# A nanobody against a Faecalicoccus nucleotidyltransferase family protein

A helix-borne phenylalanine sits at the centre of this site on the target, a nucleotidyltransferase family protein from Faecalicoccus. Every structure and binding outcome here is computed, not measured.

Target: MNKSKQIYTLDEIKQIASSVFSQYPTIQSAYLFGSYARCEATPNSDLDFLIQLVDDEFITLKKSFIVDVDLEDAFHKQVDVLTNRDLLKLRSKNIEREMILIYESLSDE

Starting nanobody: QVQLQESGGGLVQAGGSLRLSCAASGRTDFILLIGWFRQAPGKEREFVAAIEWRGGNPNYADSVKGRFTISRDNAKNTVYLQMNSLKPEDTAVYYCAAYYRPPGQPARTYWGQGTQVTVSS

This is the structural model for those sequences.
Amino acid sequence: MNKSKQIYTLDEIKQIASSVFSQYPTIQSAYLFGSYARCEATPNSDLDFLIQLVDDEFITLKKSFIVDVDLEDAFHKQVDVLTNRDLLKLRSKNIEREMILIYESLSDE
Amino acid sequence: QVQLQESGGGLVQAGGSLRLSCAASGRTDFILLIGWFRQAPGKEREFVAAIEWRGGNPNYADSVKGRFTISRDNAKNTVYLQMNSLKPEDTAVYYCAAYYRPPGQPARTYWGQGTQVTVSS
Repeated sequence: MNKSKQIYTLDEIKQIASSVFSQYPTIQSAYLFGSYARCEATPNSDLDFLIQLVDDEFITLKKSFIVDVDLEDAFHKQVDVLTNRDLLKLRSKNIEREMILIYESLSDE
Repeated sequence: QVQLQESGGGLVQAGGSLRLSCAASGRTDFILLIGWFRQAPGKEREFVAAIEWRGGNPNYADSVKGRFTISRDNAKNTVYLQMNSLKPEDTAVYYCAAYYRPPGQPARTYWGQGTQVTVSS
């Protein structure tokens, strides 16, 4: 697909990502990490997201594939998505230290 | 990295059938899922079907269940989408996509160039 050379601002990331994540009730919240969160992004940088799920500690391969594609289409950039389960297995303090909350579901019904 | 080569698109009358192929090459052992998305003019790209690289479990969008069948040729690293009972609303560019995860890295998607499917009424 065509990749954008745009370097998104945090506000743009929040706005665009929320339009995608809000379509998936199982996603409770999402965090930005990587070069964008460190303010080191370049025109070729990927977008890196960590998602937290509502009731289930896993996401199916199908759903994670579709979420990745929807984000890639919305941003016109390569997108990497990790879940809270992936983060727990990695035990990476760098991601936890740098990550920025960018989406939180408001739905409590 | 993975390269994907689609084939089999074309023009077909409503009610007809068509079979798409996607040949994968490169580091195919890191593929988790491979399958198809489609995009009609003026619409968002949507999931169609995918098959797990290991185990061969198929997955379908509700709009194509019962009409489309995804399968894999184990020997050729090739995935097929058999499309039966085609409708005009199936008209789209069909993209092969592979959900790819090298060890210790986040997953990413590799794309084919797309193949046009046109279903005439």

That phenylalanine is F65, and the binder also reaches a strand spanning target V79 to L82. Numbering runs sequentially along each chain, without an antibody scheme. Edits are always in the binder, and each step modifies the best design so far, called the reference.

1. In CDR1, L33 rests against target L61 and F65. How does L to M at position 33 alter recognition of the target? Predicted recognition improves, and this becomes the reference. Methionine keeps both contacts and adds target K62, probably because its longer, flexible chain reaches further along the helix.

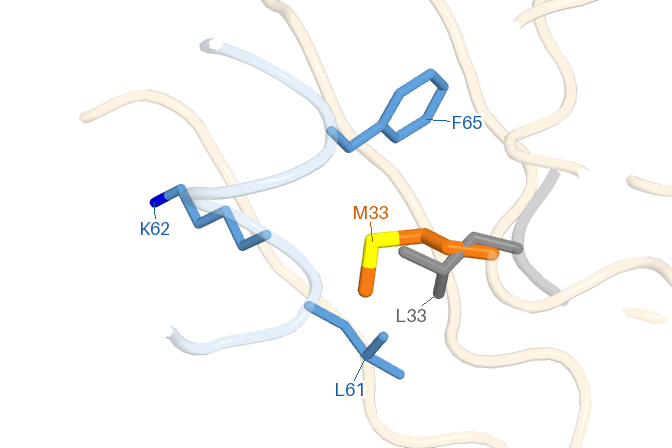
L to M at position 33 beside target L61, K62 and F65, with the old side chain gray, the new orange and the target blue. Each close-up shows one of several predicted models, with close polar atoms joined by dashes; a bond that most other predictions lack is treated as absent in the text.

2. In CDR3, A97 lies against target F65, which A98 only grazes. How does a variant with A to F at position 97 and A to Q at position 98 stack up on binding? It is predicted to fall behind the reference. F97 still meets F65, and Q98 makes no lasting contact. Binder Y99 gains contacts, but M33 loses target K62 and F47 loses K62 and I66. The added bulk may shift the binder.

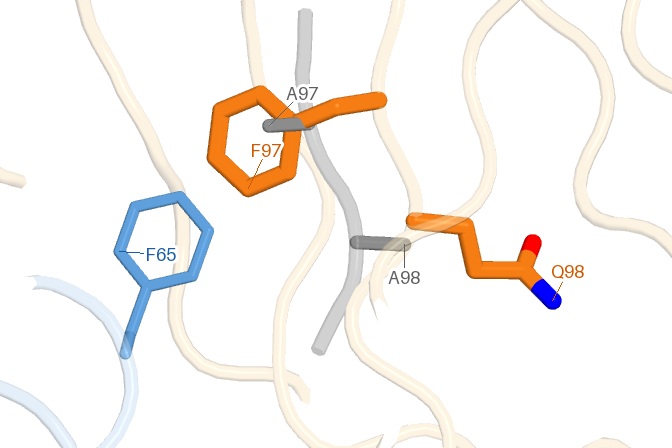
A to F at position 97 and A to Q at position 98, with target F65.

3. CDR3's Y99 hydrogen-bonds to target S64 and leans on S64, F65 and D68, while A98 skims F65. Imagine only Y to I at position 99 and A to Q at position 98. How would affinity compare? Predicted affinity is far lower, and no reliable binding pose emerges. Losing the polar ring may be responsible, though neither edit is tested alone.

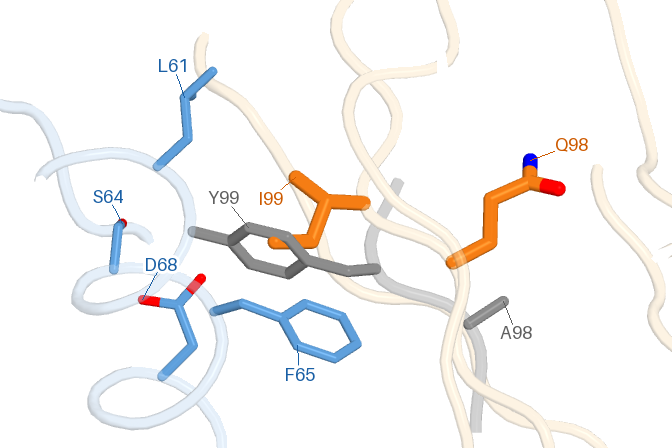
Y to I at position 99 and A to Q at position 98, with target L61, S64, F65 and D68.

4. Y99 holds those same contacts, and CDR3's A107 pairs backbone to backbone with target V81. After Y to H at position 99 and A to T at position 107, is binding more or less avid? More avid, the prediction says, and both edits carry forward. H99 retains S64 and F65. T107 adds hydrogen bonds to target D68 and the V81 backbone, while binder T109 releases F65 and D68. A smaller polar ring may fit better, but credit cannot be divided.

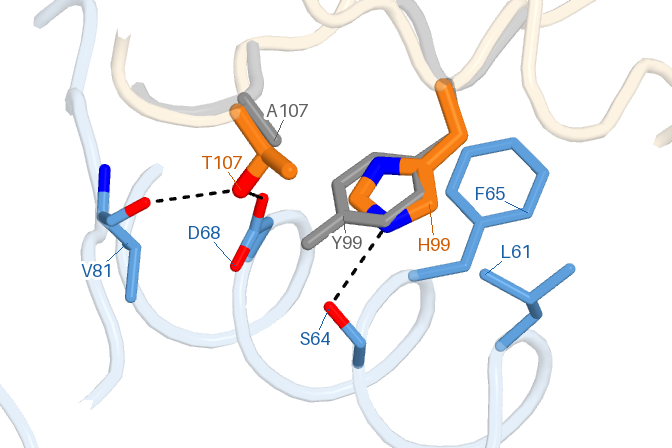
Y to H at position 99 and A to T at position 107, with target L61, S64, F65, D68 and V81.

5. CDR1's L32 contacts target L61, and CDR3's G104 brushes target L90. Consider L to I at position 32 with G to A at position 104. Do they raise, lower or preserve binding? They roughly preserve predicted binding, so the reference stands. I32 loses steady contact, A104 still only brushes L90, and binder H99 trades its S64 bond for contact with D68. Both edited positions seem peripheral.

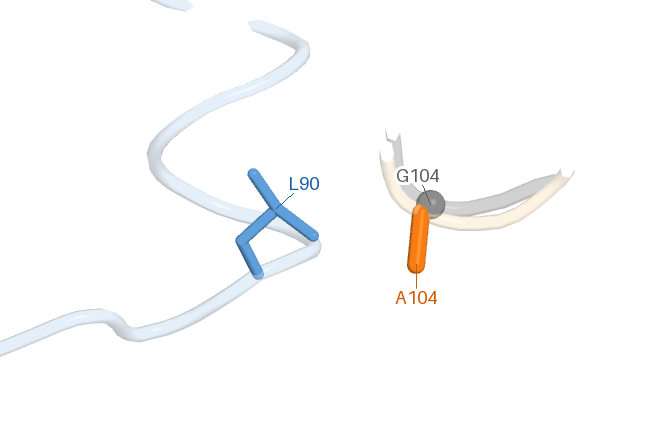
G to A at position 104, with target L90.

6. CDR1's G35 only just reaches target F65. Does G to S at position 35 make a stronger or weaker binder? A far weaker one is predicted, with no trustworthy pose. Glycine has no side chain, and even serine may crowd the space beside F65 or disturb the binder's fold.

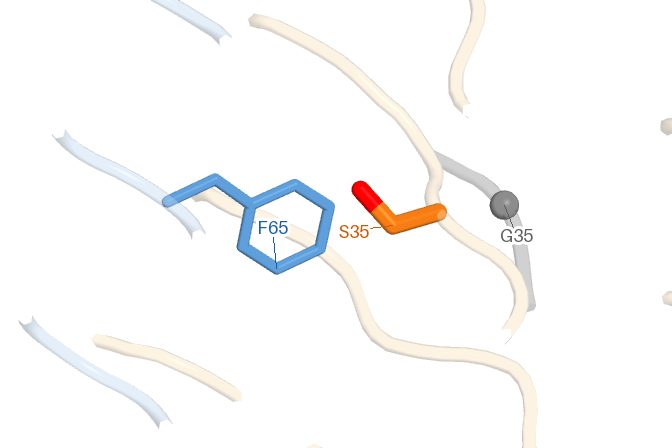
G to S at position 35, laid onto the reference's pose, with target F65.

7. In CDR3, R101 grazes target D86, and T109 has a backbone hydrogen bond to target Q78. How do R to Q at position 101 and T to V at position 109 alter recognition? Modelled recognition improves, and both join the reference. Q101 hydrogen-bonds to D86, V109 nestles against target F65 and V69, and H99 exchanges its S64 bond for contact with D68. Replacing a hydroxyl with a methyl plausibly suits this hydrophobic patch, though either edit could drive the gain.

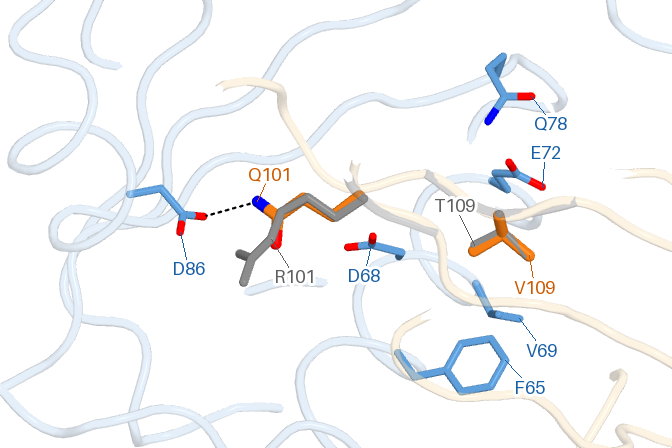
T to V at position 109 and R to Q at position 101, with target F65, D68, V69, E72, Q78 and D86.

8. L32 touches target L61, and CDR3's P106 lies across target D80, V81 and L82. How does a variant with L to F at position 32 and P to V at position 106 stack up? Behind the reference, by prediction. Both residues keep their partners, so contacts do not explain it. The loop may miss proline's rigidity.

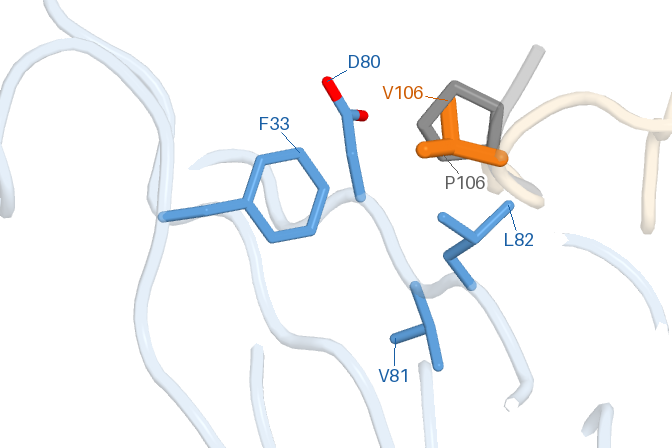
P to V at position 106, with target F33, D80, V81 and L82.

9. CDR2's E52 contacts target L61, and P106 covers the strand. Imagine only E to L at position 52 and P to Y at position 106. How would affinity compare? Computed affinity is lower. L52 keeps L61, but binder L32 loses it, and Y106 gives up target L82. Proline's loss is again a suspect, though not isolated.

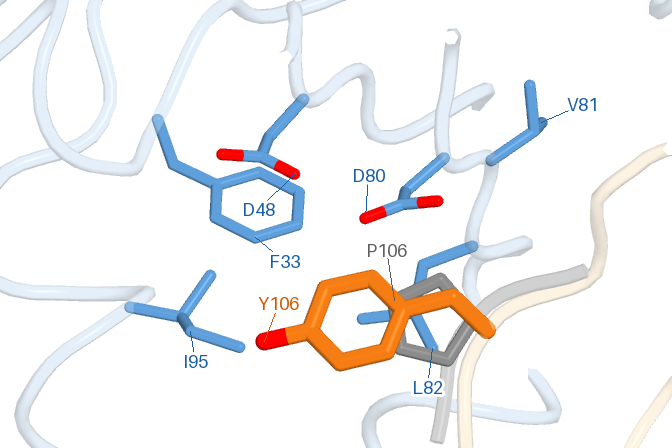
P to Y at position 106, with target F33, D48, D80, V81, L82 and I95.

10. CDR2's N59 rests on target K62, while CDR3's Q105 skims target L82 and L90. After N to Y at position 59 and Q to S at position 105, is binding more or less avid? Apparently neither, as predicted binding holds steady, and the reference stays. Both keep their contacts, and binder F37 picks up target I66. These positions seem tolerant.

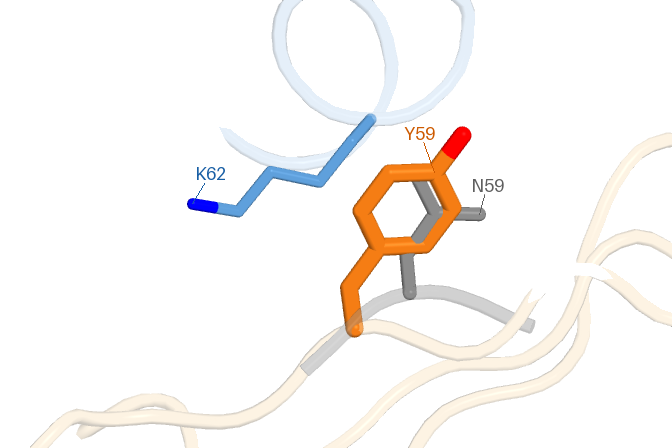
N to Y at position 59, with target K62.

11. P106 sits on target D80, V81 and L82. Consider P to N at position 106 alone. Does it raise, lower or preserve binding? It lowers predicted binding, although asparagine keeps all three partners and adds a hydrogen bond to target D48. Together with steps 8 and 9, this suggests that proline's constrained backbone shapes the loop for the strand.

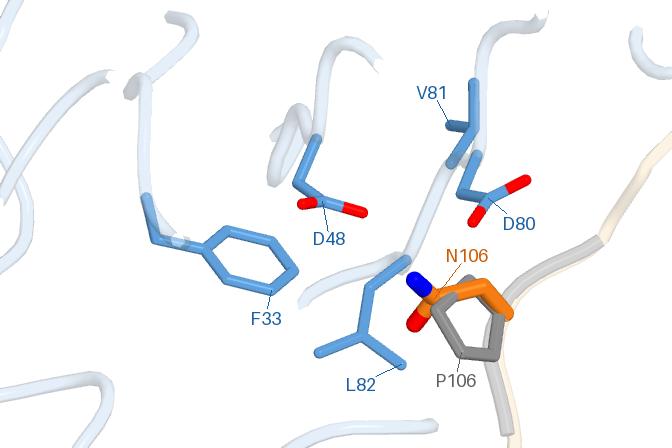
P to N at position 106, with target F33, D48, D80, V81 and L82.

12. Q105 brushes target L82 and L90, and T107 hydrogen-bonds to target D68 and V81. Do Q to K at position 105 and T to A at position 107 give a stronger or weaker binder? Neither, since it is predicted on par, and the reference is kept. K105 grazes only L82, and A107 retains just the backbone pairing with V81. Threonine's hydroxyl looks dispensable, hinting that H99 mattered more in step 4.

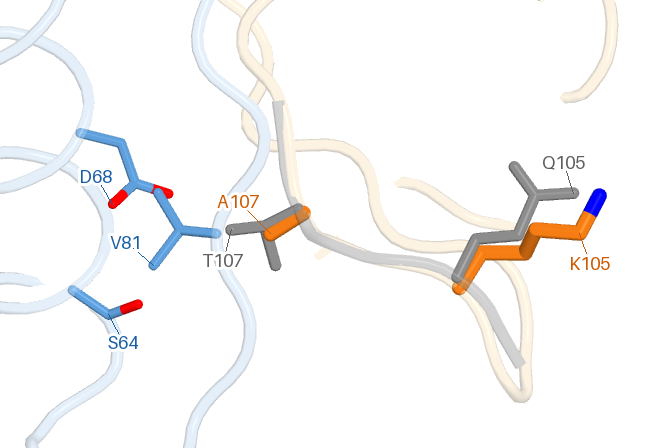
T to A at position 107 and Q to K at position 105, with target S64, D68 and V81.

13. L32 leans on target L61, and T107 bonds to D68 and V81. How do L to Q at position 32 and T to S at position 107 alter recognition? Predicted recognition is essentially unchanged, and neither is adopted. Serine reproduces threonine's hydrogen bonds, while Q32 scarcely reaches L61, again suggesting that this contact matters little.

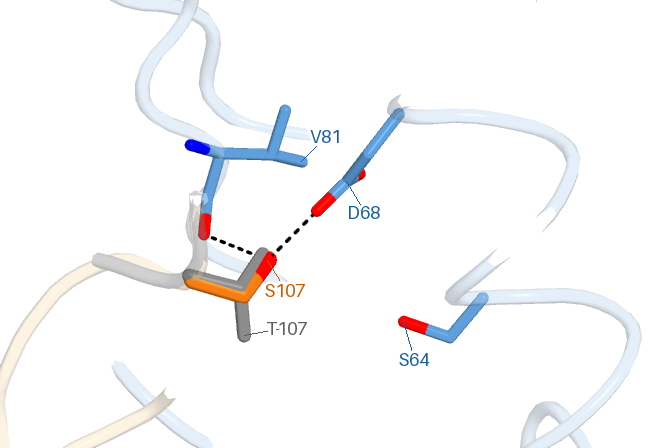
T to S at position 107, with target S64, D68 and V81.

14. M33 spans target L61, K62 and F65, and G35 lies just at the edge of F65. How does a variant with M to A at position 33 and G to I at position 35 stack up? It is predicted far behind. I35 presses on F65, but A33 makes no steady contact, and framework F37 and F47 lose target V69, K62 and I66. Bulk at 35 may prop the surfaces apart, consistent with step 6, though losing methionine could also contribute.

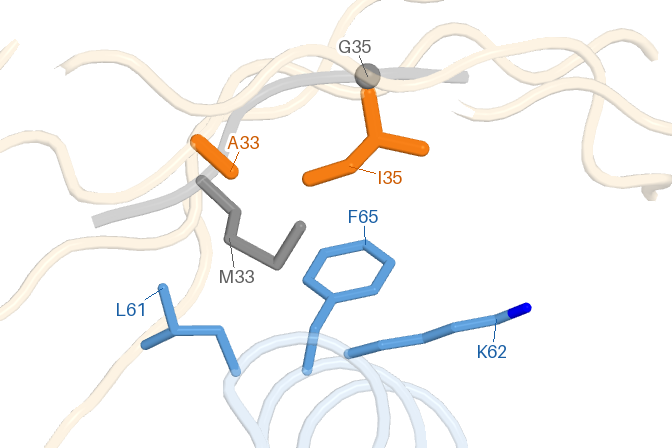
M to A at position 33 and G to I at position 35, with target L61, K62 and F65.

15. CDR3's R108 forms salt bridges with target D46 and D80 and rests on Q78. Imagine only R to E at position 108. How would affinity compare? Expected affinity is lower. Glutamate hydrogen-bonds to Q78, but both bridges vanish and its negative charge sits near D80, probably causing repulsion.

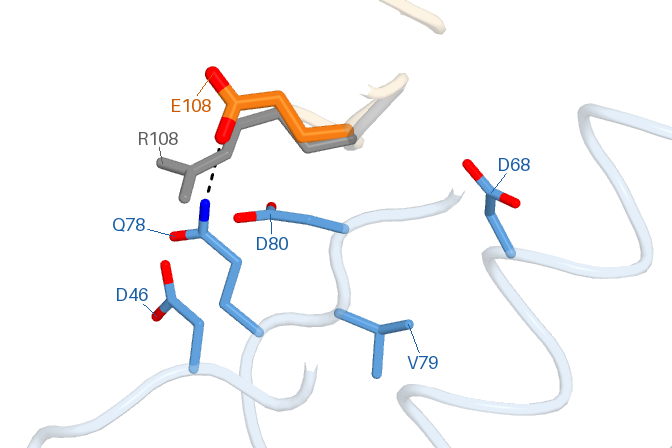
R to E at position 108, with target D46, D68, Q78, V79 and D80.

16. E52 touches target L61, and T107 bonds to D68 and V81. After E to R at position 52 and T to N at position 107, is binding more or less avid? Less avid, according to the prediction. R52 keeps L61. N107 retains the backbone pairing but bonds to target S64 instead of D68, and H99 also loses D68. Since step 12 tolerates losing threonine's bonds, asparagine's size or the charge reversal at 52 seems the likelier cause.

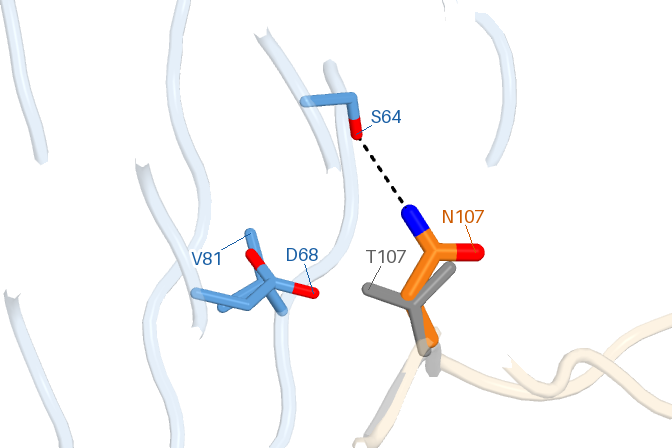
T to N at position 107, with target S64, D68 and V81.

The best design comes from step 7 and carries M33, H99, Q101, T107 and V109. Its interface is modelled with confidence, and its predicted binding is far better than the start's.

Final nanobody: QVQLQESGGGLVQAGGSLRLSCAASGRTDFILMIGWFRQAPGKEREFVAAIEWRGGNPNYADSVKGRFTISRDNAKNTVYLQMNSLKPEDTAVYYCAAHYQPPGQPTRVYWGQGTQVTVSS

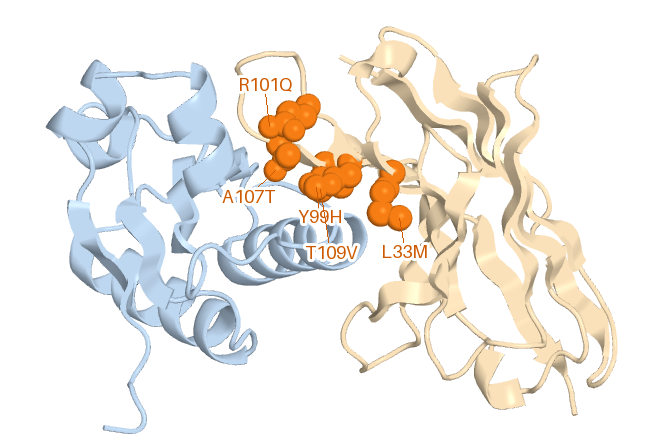
The whole final complex, with the target pale blue, the binder pale orange and the side chains that differ from the start as orange spheres.

The predictions favor a close-fitting hydrophobic surface around target F65 and its neighbours, built from binder M33, F37, F47, A97 and V109, with glycine at 35 and a polar ring such as histidine at 99. Along the target strand, they favor proline at 106, a small residue at 107 whose backbone pairs with V81, and a positive side chain at 108 facing D46 and D80. At the rim, binder R45, Q101 and W111 supply polar partners for target D73, D86 and E72.

Binder positions 32, 59, 104 and 105 appear more forgiving. The predictions argue against a side chain at 35, replacing P106 and a negative charge at 108. Less certainly, because the edits come in pairs, they discourage added bulk at 97 and 98, isoleucine at 99 and replacing E52.